A methionine lies exposed on one helix of an HPt domain-containing protein from Aquificaceae, our target. Around it, the helices present small nonpolar side chains among lysines and glutamates, and an acidic loop borders the site.

Target sequence: MFSKEFEMGVGLIKRFRDTLEEIARAGSPEEAKPLIEQIKHPVFGAMAQIKVGQGPLKEEILEALAVVVSQFRELTDFAALKEAIPQVINLVEQSEKLAKEGAEQKG

Starting binder, a nanobody (VHH): QVQLVESGGGLVRTGGSLRLSCAASGSDSSKFIAKWYRQAPGLQREWIATIGIRGKTTYASSVEGRFTGSRENEETVYLYLNNLEPEDTAVYYCEVFPIYSIGFYWGQGTQVTVSS

A model of the two together, with the target as the first chain:
């Protein structure tokens, strides 16, 4: 079950999924930086909402998302960013599946 | 609030070693990413190492093989500086990003001076 804050944060990650994946596919930090600037504030907001919310895999999502936010703030390890982005996306999708399974079992 | 204490700097001769430490305390200070930076006078701050929440480390090429980062626990990380050269002289800073707290935290820095 998602709290409203968690739902909002996960929703922001999903809304910017394509740009996140484009960043992960970029050939260099220079190619990635303009894309990062386009979405960094919503992504920072997503992390803030997930921190105060409740939902499945919260800690795992926060750990992976912390790497993304850290590199968005200052890009010092592009390889770590490229690895973390798919982890965030996969964990968010898995969190949604778990939340749906919980709702169906109660319903 | 997170409070950050850096320590371990000092004066050493070329070839010497030091261990820097960075300890975070306060509410929500556990589970953080640490980054080590250094800044020599008149130069830009240089990223040198990242220590992940689970202890995975990455390094700038300028220090790889000589410096080793490690996580002692959820509140404390180390940076081992080995085979120091005069060019490593700088103020070393730890940046801490806790996953349960808002924002990033920096210490005052610790001076490392490497003599010939």
């Amino acid at each position: 079950m998602f709290s409203k804050e968690f739902e909002m944060g996960v929703g922001l990650i999903k809304r910017f999924r394509d740009t996140l994946e484009e960043i992960a596919r970029a050939g260099s930090p220079e190619e990635a930086k303009p894309l990062i600037e386009q979405i960094k504030h919503p992504v920072f907001g997503a992390m803030a909402q997930i921190k105060v919310g409740q939902g499945p895999l919260k800690e795992e999502i926060l750990e992976a998302l912390a790497v993304v936010v850290s590199q968005f703030r200052e890009l010092t390890d592009f390889a770590a960013l490229k690895e973390a982005i798919p982890q965030v996306i996969n964990l968010v999708e898995q969190s949604e599946k778990l939340a749906k399974e919980g709702a169906e079992q109660k319903g | 609030q997170v409070q950050l204490v850096e320590s371990g700097g000092g004066l050493v001769r070329t070839g010497g070693s030091l261990r820097l430490s960075c300890a975070a305390s306060g509410s929500d200070s556990s589970k953080f990413i640490a980054k080590w930076y250094r800044q020599a006078p008149g130069l830009q701050r240089e990223w040198i190492a990242t220590i992940g929440i689970r202890g995975k480390t990455t390094y700038a090429s300028s220090v790889e093989g000589r410096f080793t980062g490690s996580r002692e626990n959820e509140e404390t990380v180390y940076l081992y500086l080995n085979n120091l050269e005069p060019e490593d002289t700088a103020v070393y800073y730890c940046e801490v990003f806790p996953i349960y707290s808002i924002g990033f935290y920096w210490g005052q820095g610790t001076q490392v001076t490497v003599s010939s």

All structures and binding outcomes here are computed, and none is measured. Numbering runs sequentially along each chain rather than following an antibody scheme. Each step edits the template, meaning the best binder so far, and is judged against it.

The first step combines K31R and Y100I. In CDR1, K31 forms salt bridges with target E59 and E63, while Y100 in CDR3 rests on target L62. Does the pair impair binding?

Prediction: Yes, severely, and no reliable complex emerges. Arginine keeps the charge but changes its geometry, and isoleucine has less reach than tyrosine. Either could be responsible, and the template stays.

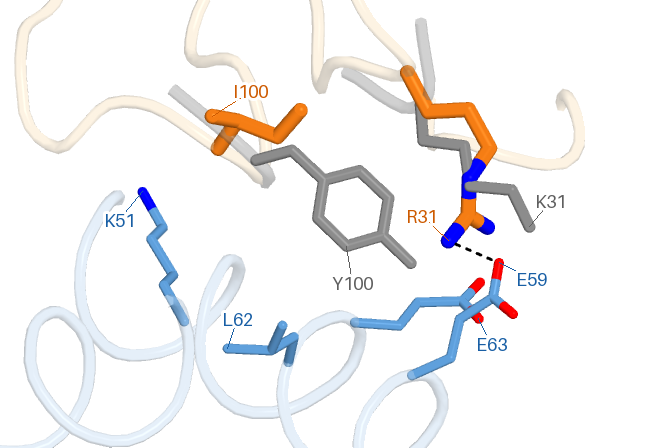
K31R and Y100I near target E59, L62 and E63, with old side chains gray, new ones orange and target residues blue. These views use one predicted model apiece and draw its polar contacts as dashes; the discussion ignores those that don't recur across predictions.

Next come S101D and F104E in CDR3. The backbone of S101 hydrogen-bonds to target K51, and F104 lies against target S70 and R73. Is this variant an improvement?

Prediction: No, it is a long way backward, with no dependable pose. Acids might seem to suit a lysine and an arginine, but pairing with them may not repay the loss of an aromatic surface.

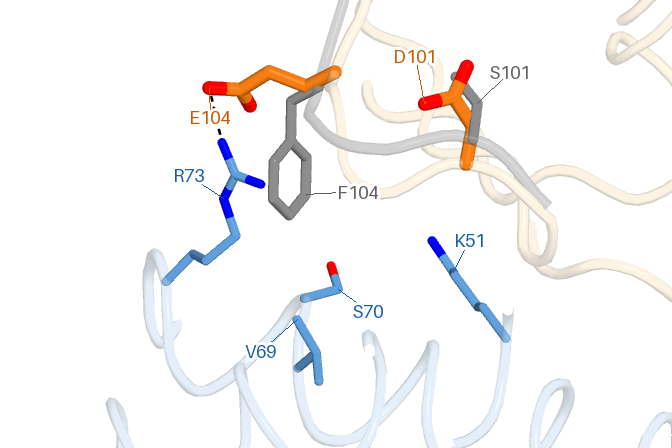
S101D and F104E with target K51, S70 and R73.

E95Y and I99E also alter CDR3. E95 pairs with target R73, though it sits near the like charge of target E74, and I99 touches target L62 and E63. How does binding shift, if at all?

Prediction: Sharply downward, leaving the placement uncertain. One edit removes a salt bridge and the other brings an acid toward an acidic helix, so both are plausible causes.

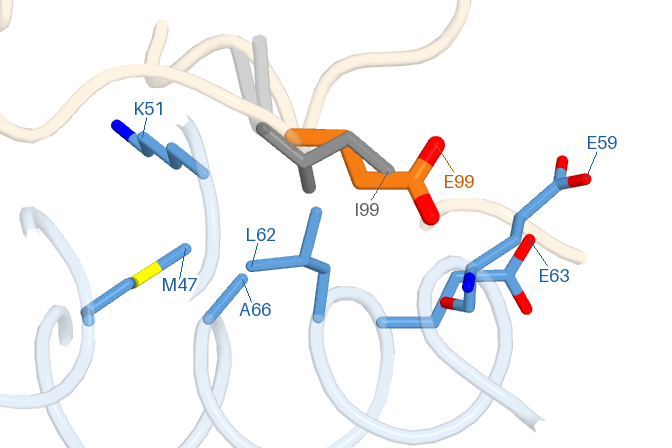
I99E near target E59, L62 and E63, with the variant laid onto the template's pose.

Consider R54H with F97Y. R54 in CDR2 makes a salt bridge to target E63, and F97 in CDR3 covers target M47, A66 and V69. Does binding suffer?

Prediction: Yes, greatly, and the binder finds no convincing position. Histidine is shorter than arginine and mostly neutral, while tyrosine adds a hydroxyl at a nonpolar patch. The two effects cannot be separated.

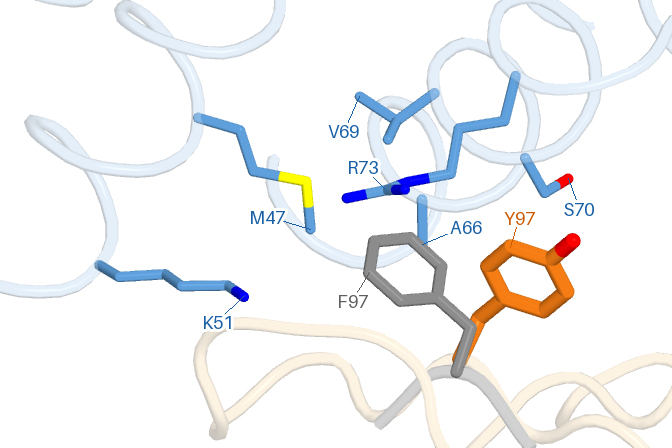
F97Y beside target M47, A66 and V69.

I99F and Y100F put phenylalanines where both old residues contact target L62, with I99 also reaching target E63. Does this improve on the template?

Prediction: No, it falls far behind and has no trustworthy pose. The ring at 99 may be too bulky, although the lost hydroxyl at 100 could also matter.

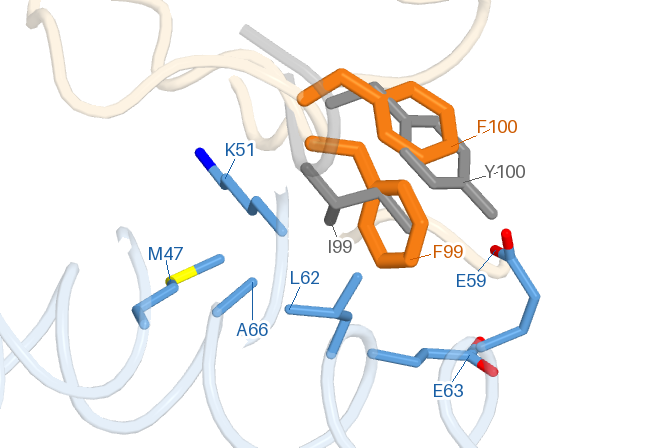
I99F and Y100F around target L62 and E63.

Now take Y100R and I102M in CDR3. Y100 leans on target L62, and I102 only grazes target K51. Which way, if any, does binding move?

Prediction: Upward, and both edits enter the template. R100 forms a salt bridge with target E59, and M102 reaches target A48. Complementary charge and a longer, flexible nonpolar chain could each contribute.

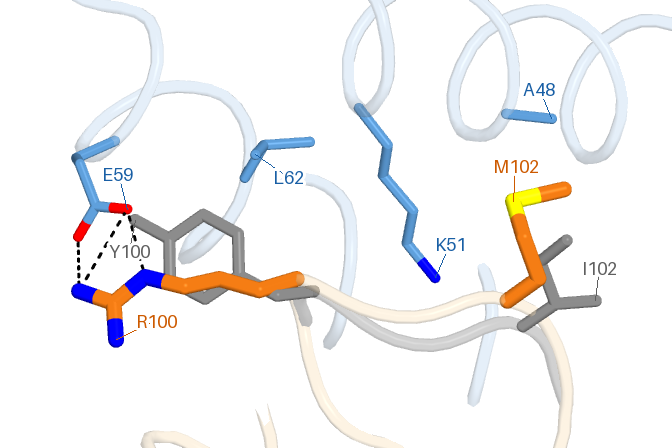
Y100R and I102M with target A48, K51, E59 and L62.

I33L changes a CDR1 residue that sits on target A66 and V67. Does it weaken binding?

Prediction: No, binding is left about the same. L33 touches target V67 and S70, and binder F104 picks up a contact with that serine. The isomers seem to trade comparable packing, and the template keeps I33.

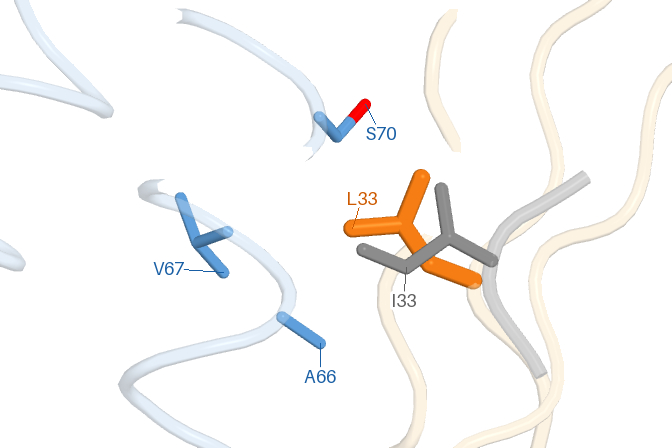
I33L beside target A66, V67 and S70.

T50S comes with F104N. T50 in CDR2 brushes target T76, and F104 lies on target R73. Is the variant better than the template?

Prediction: No, it is much worse, without a credible complex. Replacing the large ring with a small amide seems the likelier cause, though T50S is not tested alone.

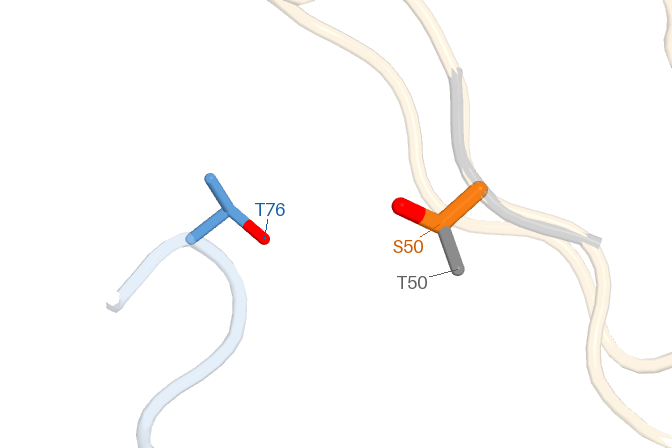
T50S near target T76, with the variant laid onto the template's pose.

F104L, on its own, replaces the ring against target R73 with a branched aliphatic chain. How does binding respond?

Prediction: It drops steeply, and no pose is well supported. Hydrophobicity alone appears insufficient here. A flat ring may be needed to lie along the arginine or to support CDR3.

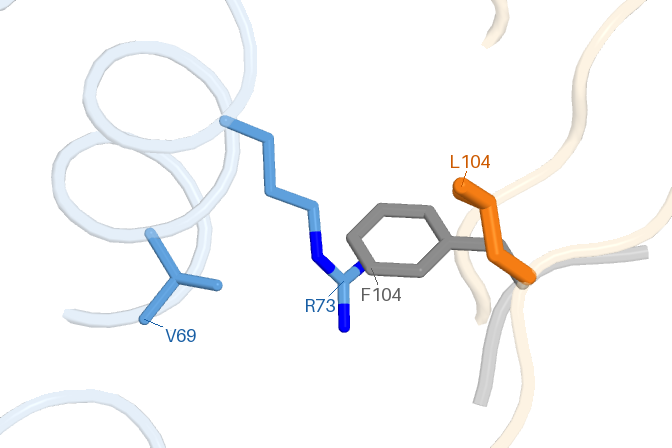
F104L with target V69 and R73.

The next step joins K31I and F104Y. K31 pairs with target E59 and E63, and F104 still meets target R73. Is binding impaired?

Prediction: Yes, badly, and the complex becomes uncertain. Tyrosine keeps the ring but adds a hydroxyl, while isoleucine gives up the salt bridges. This result cannot show whether tyrosine alone is tolerated.

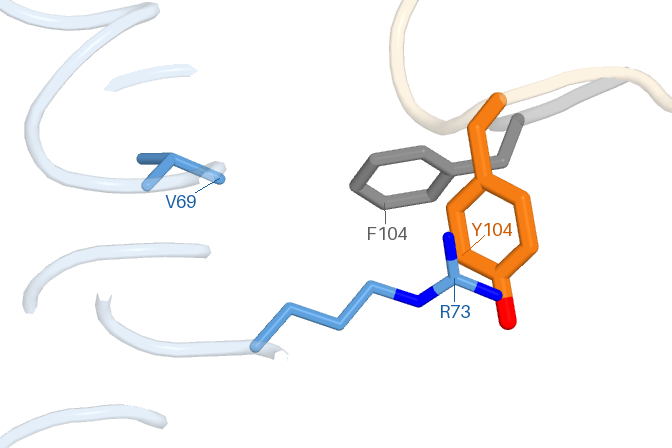
F104Y near target V69 and R73, with the variant laid onto the template's pose.

Consider K35L in CDR1 with I53M in CDR2. K35 hydrogen-bonds to target S70, including its backbone, and I53 rests on target E63. Is this an improvement?

Prediction: Yes, and both edits are carried forward. The pose shifts, with L35 settling on target A66 and M53 lying against target E59 while its backbone hydrogen-bonds to target E63. Binder I33 moves from target A66 and V67 to L62 and E63. Binder Y37 gains a hydrogen bond to target S70, and binder K31 loses its bridge to target E63. Leucine probably suits the small nonpolar alanine and avoids burying a charge, but methionine may share the credit.

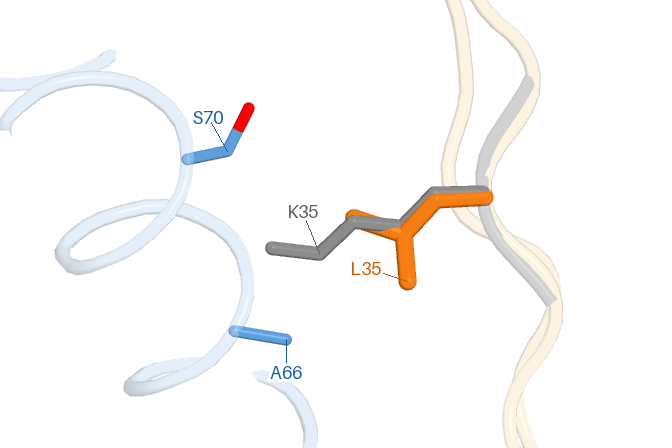
K35L with target A66 and S70, the earlier binder laid onto the variant's pose.

G52A adds a methyl group in CDR2, where the glycine scarcely meets target E63. Does binding shift?

Prediction: Yes, downward, so glycine stays. A52 packs against target E63 and binder F104 gains contact with target M47, so the added contacts do not explain the decline. Tight space or a backbone shape that favors glycine might.

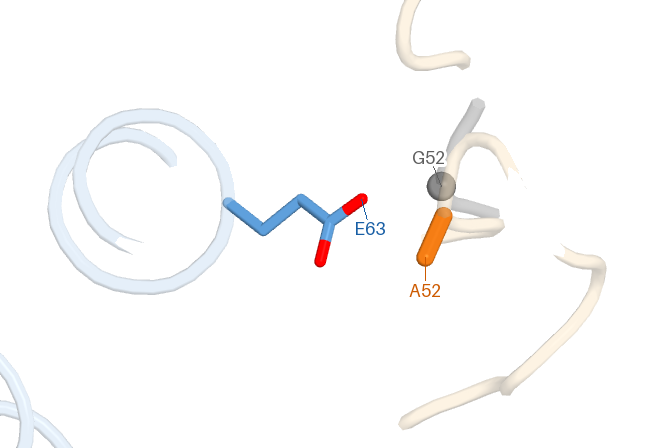
G52A beside target E63.

L35K is paired with T57A. L35 sits on target A66, whereas T57 in CDR2 has no lasting target contact. Do these edits harm binding?

Prediction: Yes, binding weakens, and the template stands. K35 regains its hydrogen bonds to target S70, and binder I33 returns to target A66 and V67. Binder K31 recovers its bridge to target E63, while binder Y37 loses its bond to target S70. Since A57 also makes no steady contact, position 35 probably governs this return toward the older pose.

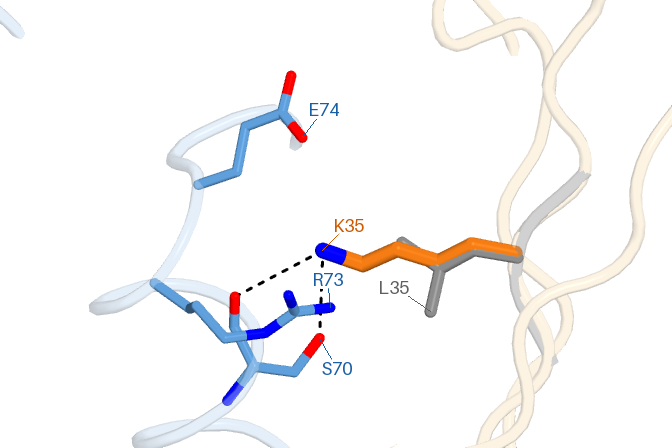
L35K with target S70, R73 and E74, the earlier binder laid onto the variant's pose.

F97I shrinks a CDR3 side chain that now touches target M47, K51 and A66. Does it beat the template?

Prediction: Yes, and I97 is adopted. It keeps contact with target M47 and K51 but lets go of A66. A compact nonpolar group may fit better now that binder L35 occupies that alanine.

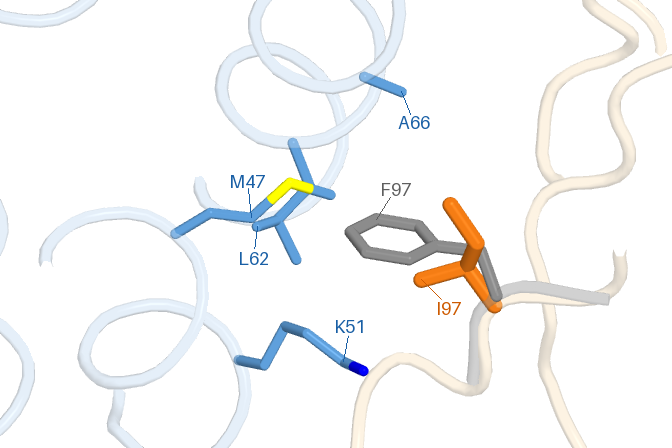
F97I among target M47, K51, L62 and A66.

G52R puts a positive side chain where glycine just skims target E63. What happens to binding?

Prediction: It falls a long way, and no reliable pose remains. Together with the alanine result, this suggests that room or backbone freedom matters more here than charge pairing.

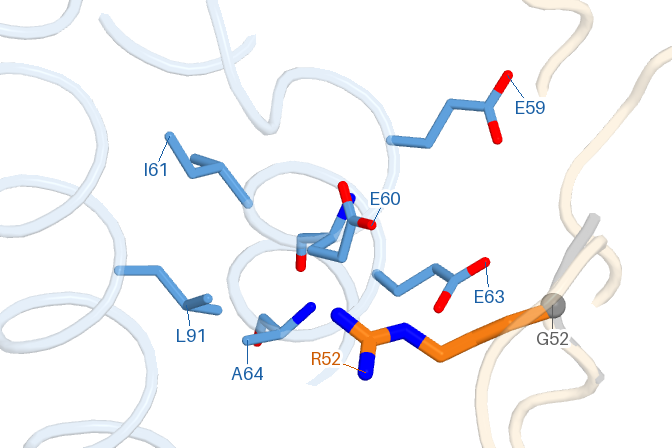
G52R near target E59, E60 and E63, with the variant laid onto the template's pose.

Take L35K with T58S. L35 covers target A66, and T58 in CDR2 makes no consistent contact. Does the pair impair binding?

Prediction: Yes, heavily, with no convincing complex. A charge at the nonpolar contact is the likelier problem. The drop exceeds that of the earlier L35K step, perhaps because of T58S or because the template now carries I97.

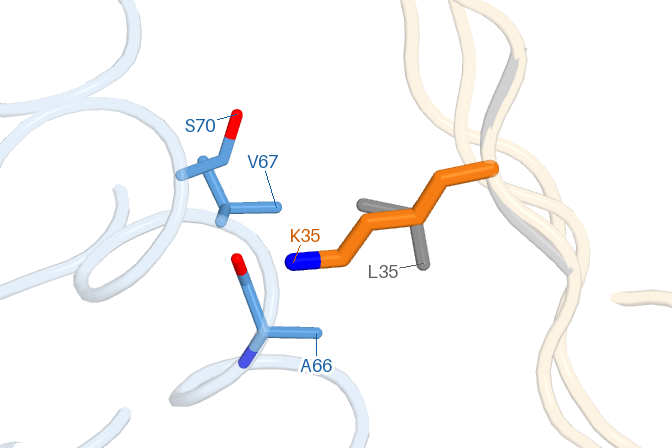
L35K near target A66, V67 and S70, with the variant laid onto the template's pose.

L35K and M53I restore two starting residues. L35 contacts target A66, while M53 lies on target E59 and bonds through its backbone to target E63. Is the variant an improvement?

Prediction: No, it is far poorer and cannot be placed with confidence. These residues support a pose alongside binder F97, so the benefit of I97 may depend on L35, M53 or both.

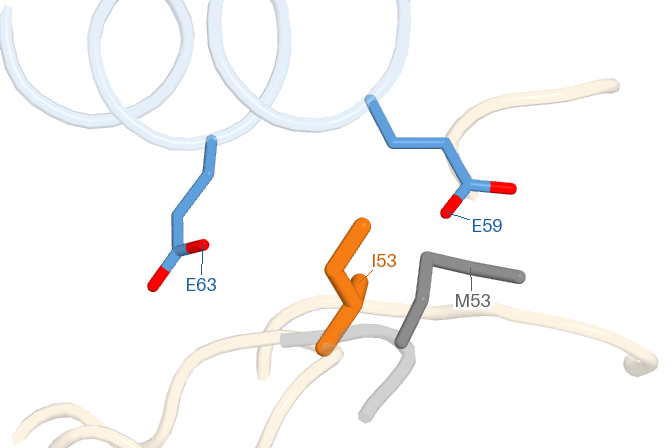
M53I with target E59 and E63.

L35I comes with G103H. L35 rests on target A66, and the backbone of G103 in CDR3 hydrogen-bonds to target K51. Which way does binding go?

Prediction: Downward, and neither edit is kept. I35 hardly reaches target A66 or S70. H103 retains the backbone bond to target K51, but binder M102 loses its own. Looser packing and a disturbed loop are both plausible reasons.

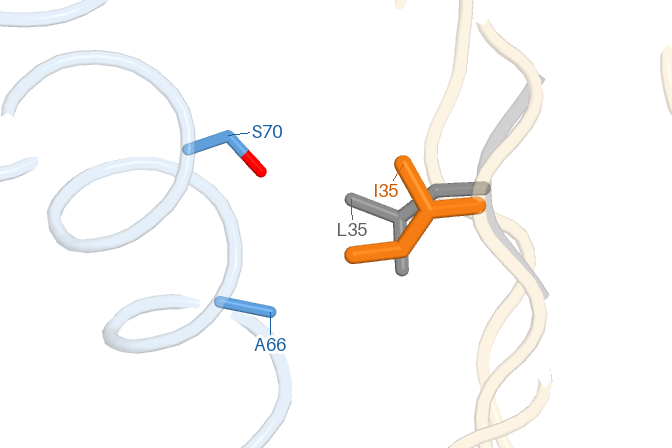
L35I beside target A66 and S70.

Consider G52A with I99P. G52 lightly touches target E63, while I99 packs against target E59 and L62 and makes a backbone hydrogen bond to target K58. Does binding suffer?

Prediction: Yes, severely, leaving no dependable pose. G52A is already unfavorable alone in an earlier template. Proline probably adds to the cost by restricting the loop and removing its backbone NH.

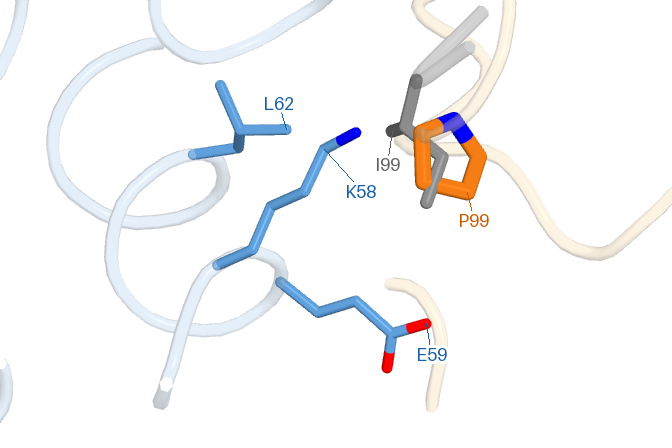
I99P with target K58, E59 and L62.

The best design overall carries K35L, I53M, F97I, Y100R and I102M. It is predicted to bind far better than the start, with a confidently modelled interface.

Final sequence: QVQLVESGGGLVRTGGSLRLSCAASGSDSSKFIALWYRQAPGLQREWIATIGMRGKTTYASSVEGRFTGSRENEETVYLYLNNLEPEDTAVYYCEVIPIRSMGFYWGQGTQVTVSS

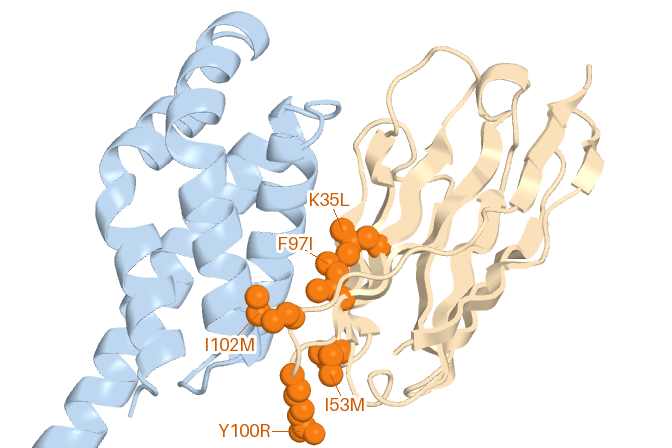
The final complex, with the target pale blue, the binder pale orange and side chains that differ from the start shown as orange spheres.

For this target, the predictions favor fitted nonpolar side chains along the helices: leucine at binder position 35 on target A66, isoleucine at 97 and phenylalanine at 104 on target M47, and methionine at 102 on target A48 and V52. Binder I33 and I99 cover target L62, and binder M53 lies along target E59. The backbone of binder residues 101 to 103 hydrogen-bonds to target K51.

Complementary charges accompany this packing. Binder K31 and R54 pair with target E59, and binder E95 with target R73. Binder R100 arrives in a favorable pair of edits, but its salt bridge is not among the final contacts. The framework contributes too, with Y37 on target S70 and R73, Q44 on target E74, and W47 on target V67, S70 and A80.

The predictions argue most directly against enlarging binder G52 or exchanging F104 for leucine. Paired edits also caution against lysine or isoleucine at 35, polar residues at 104, and an acid, an aromatic ring or proline at 99.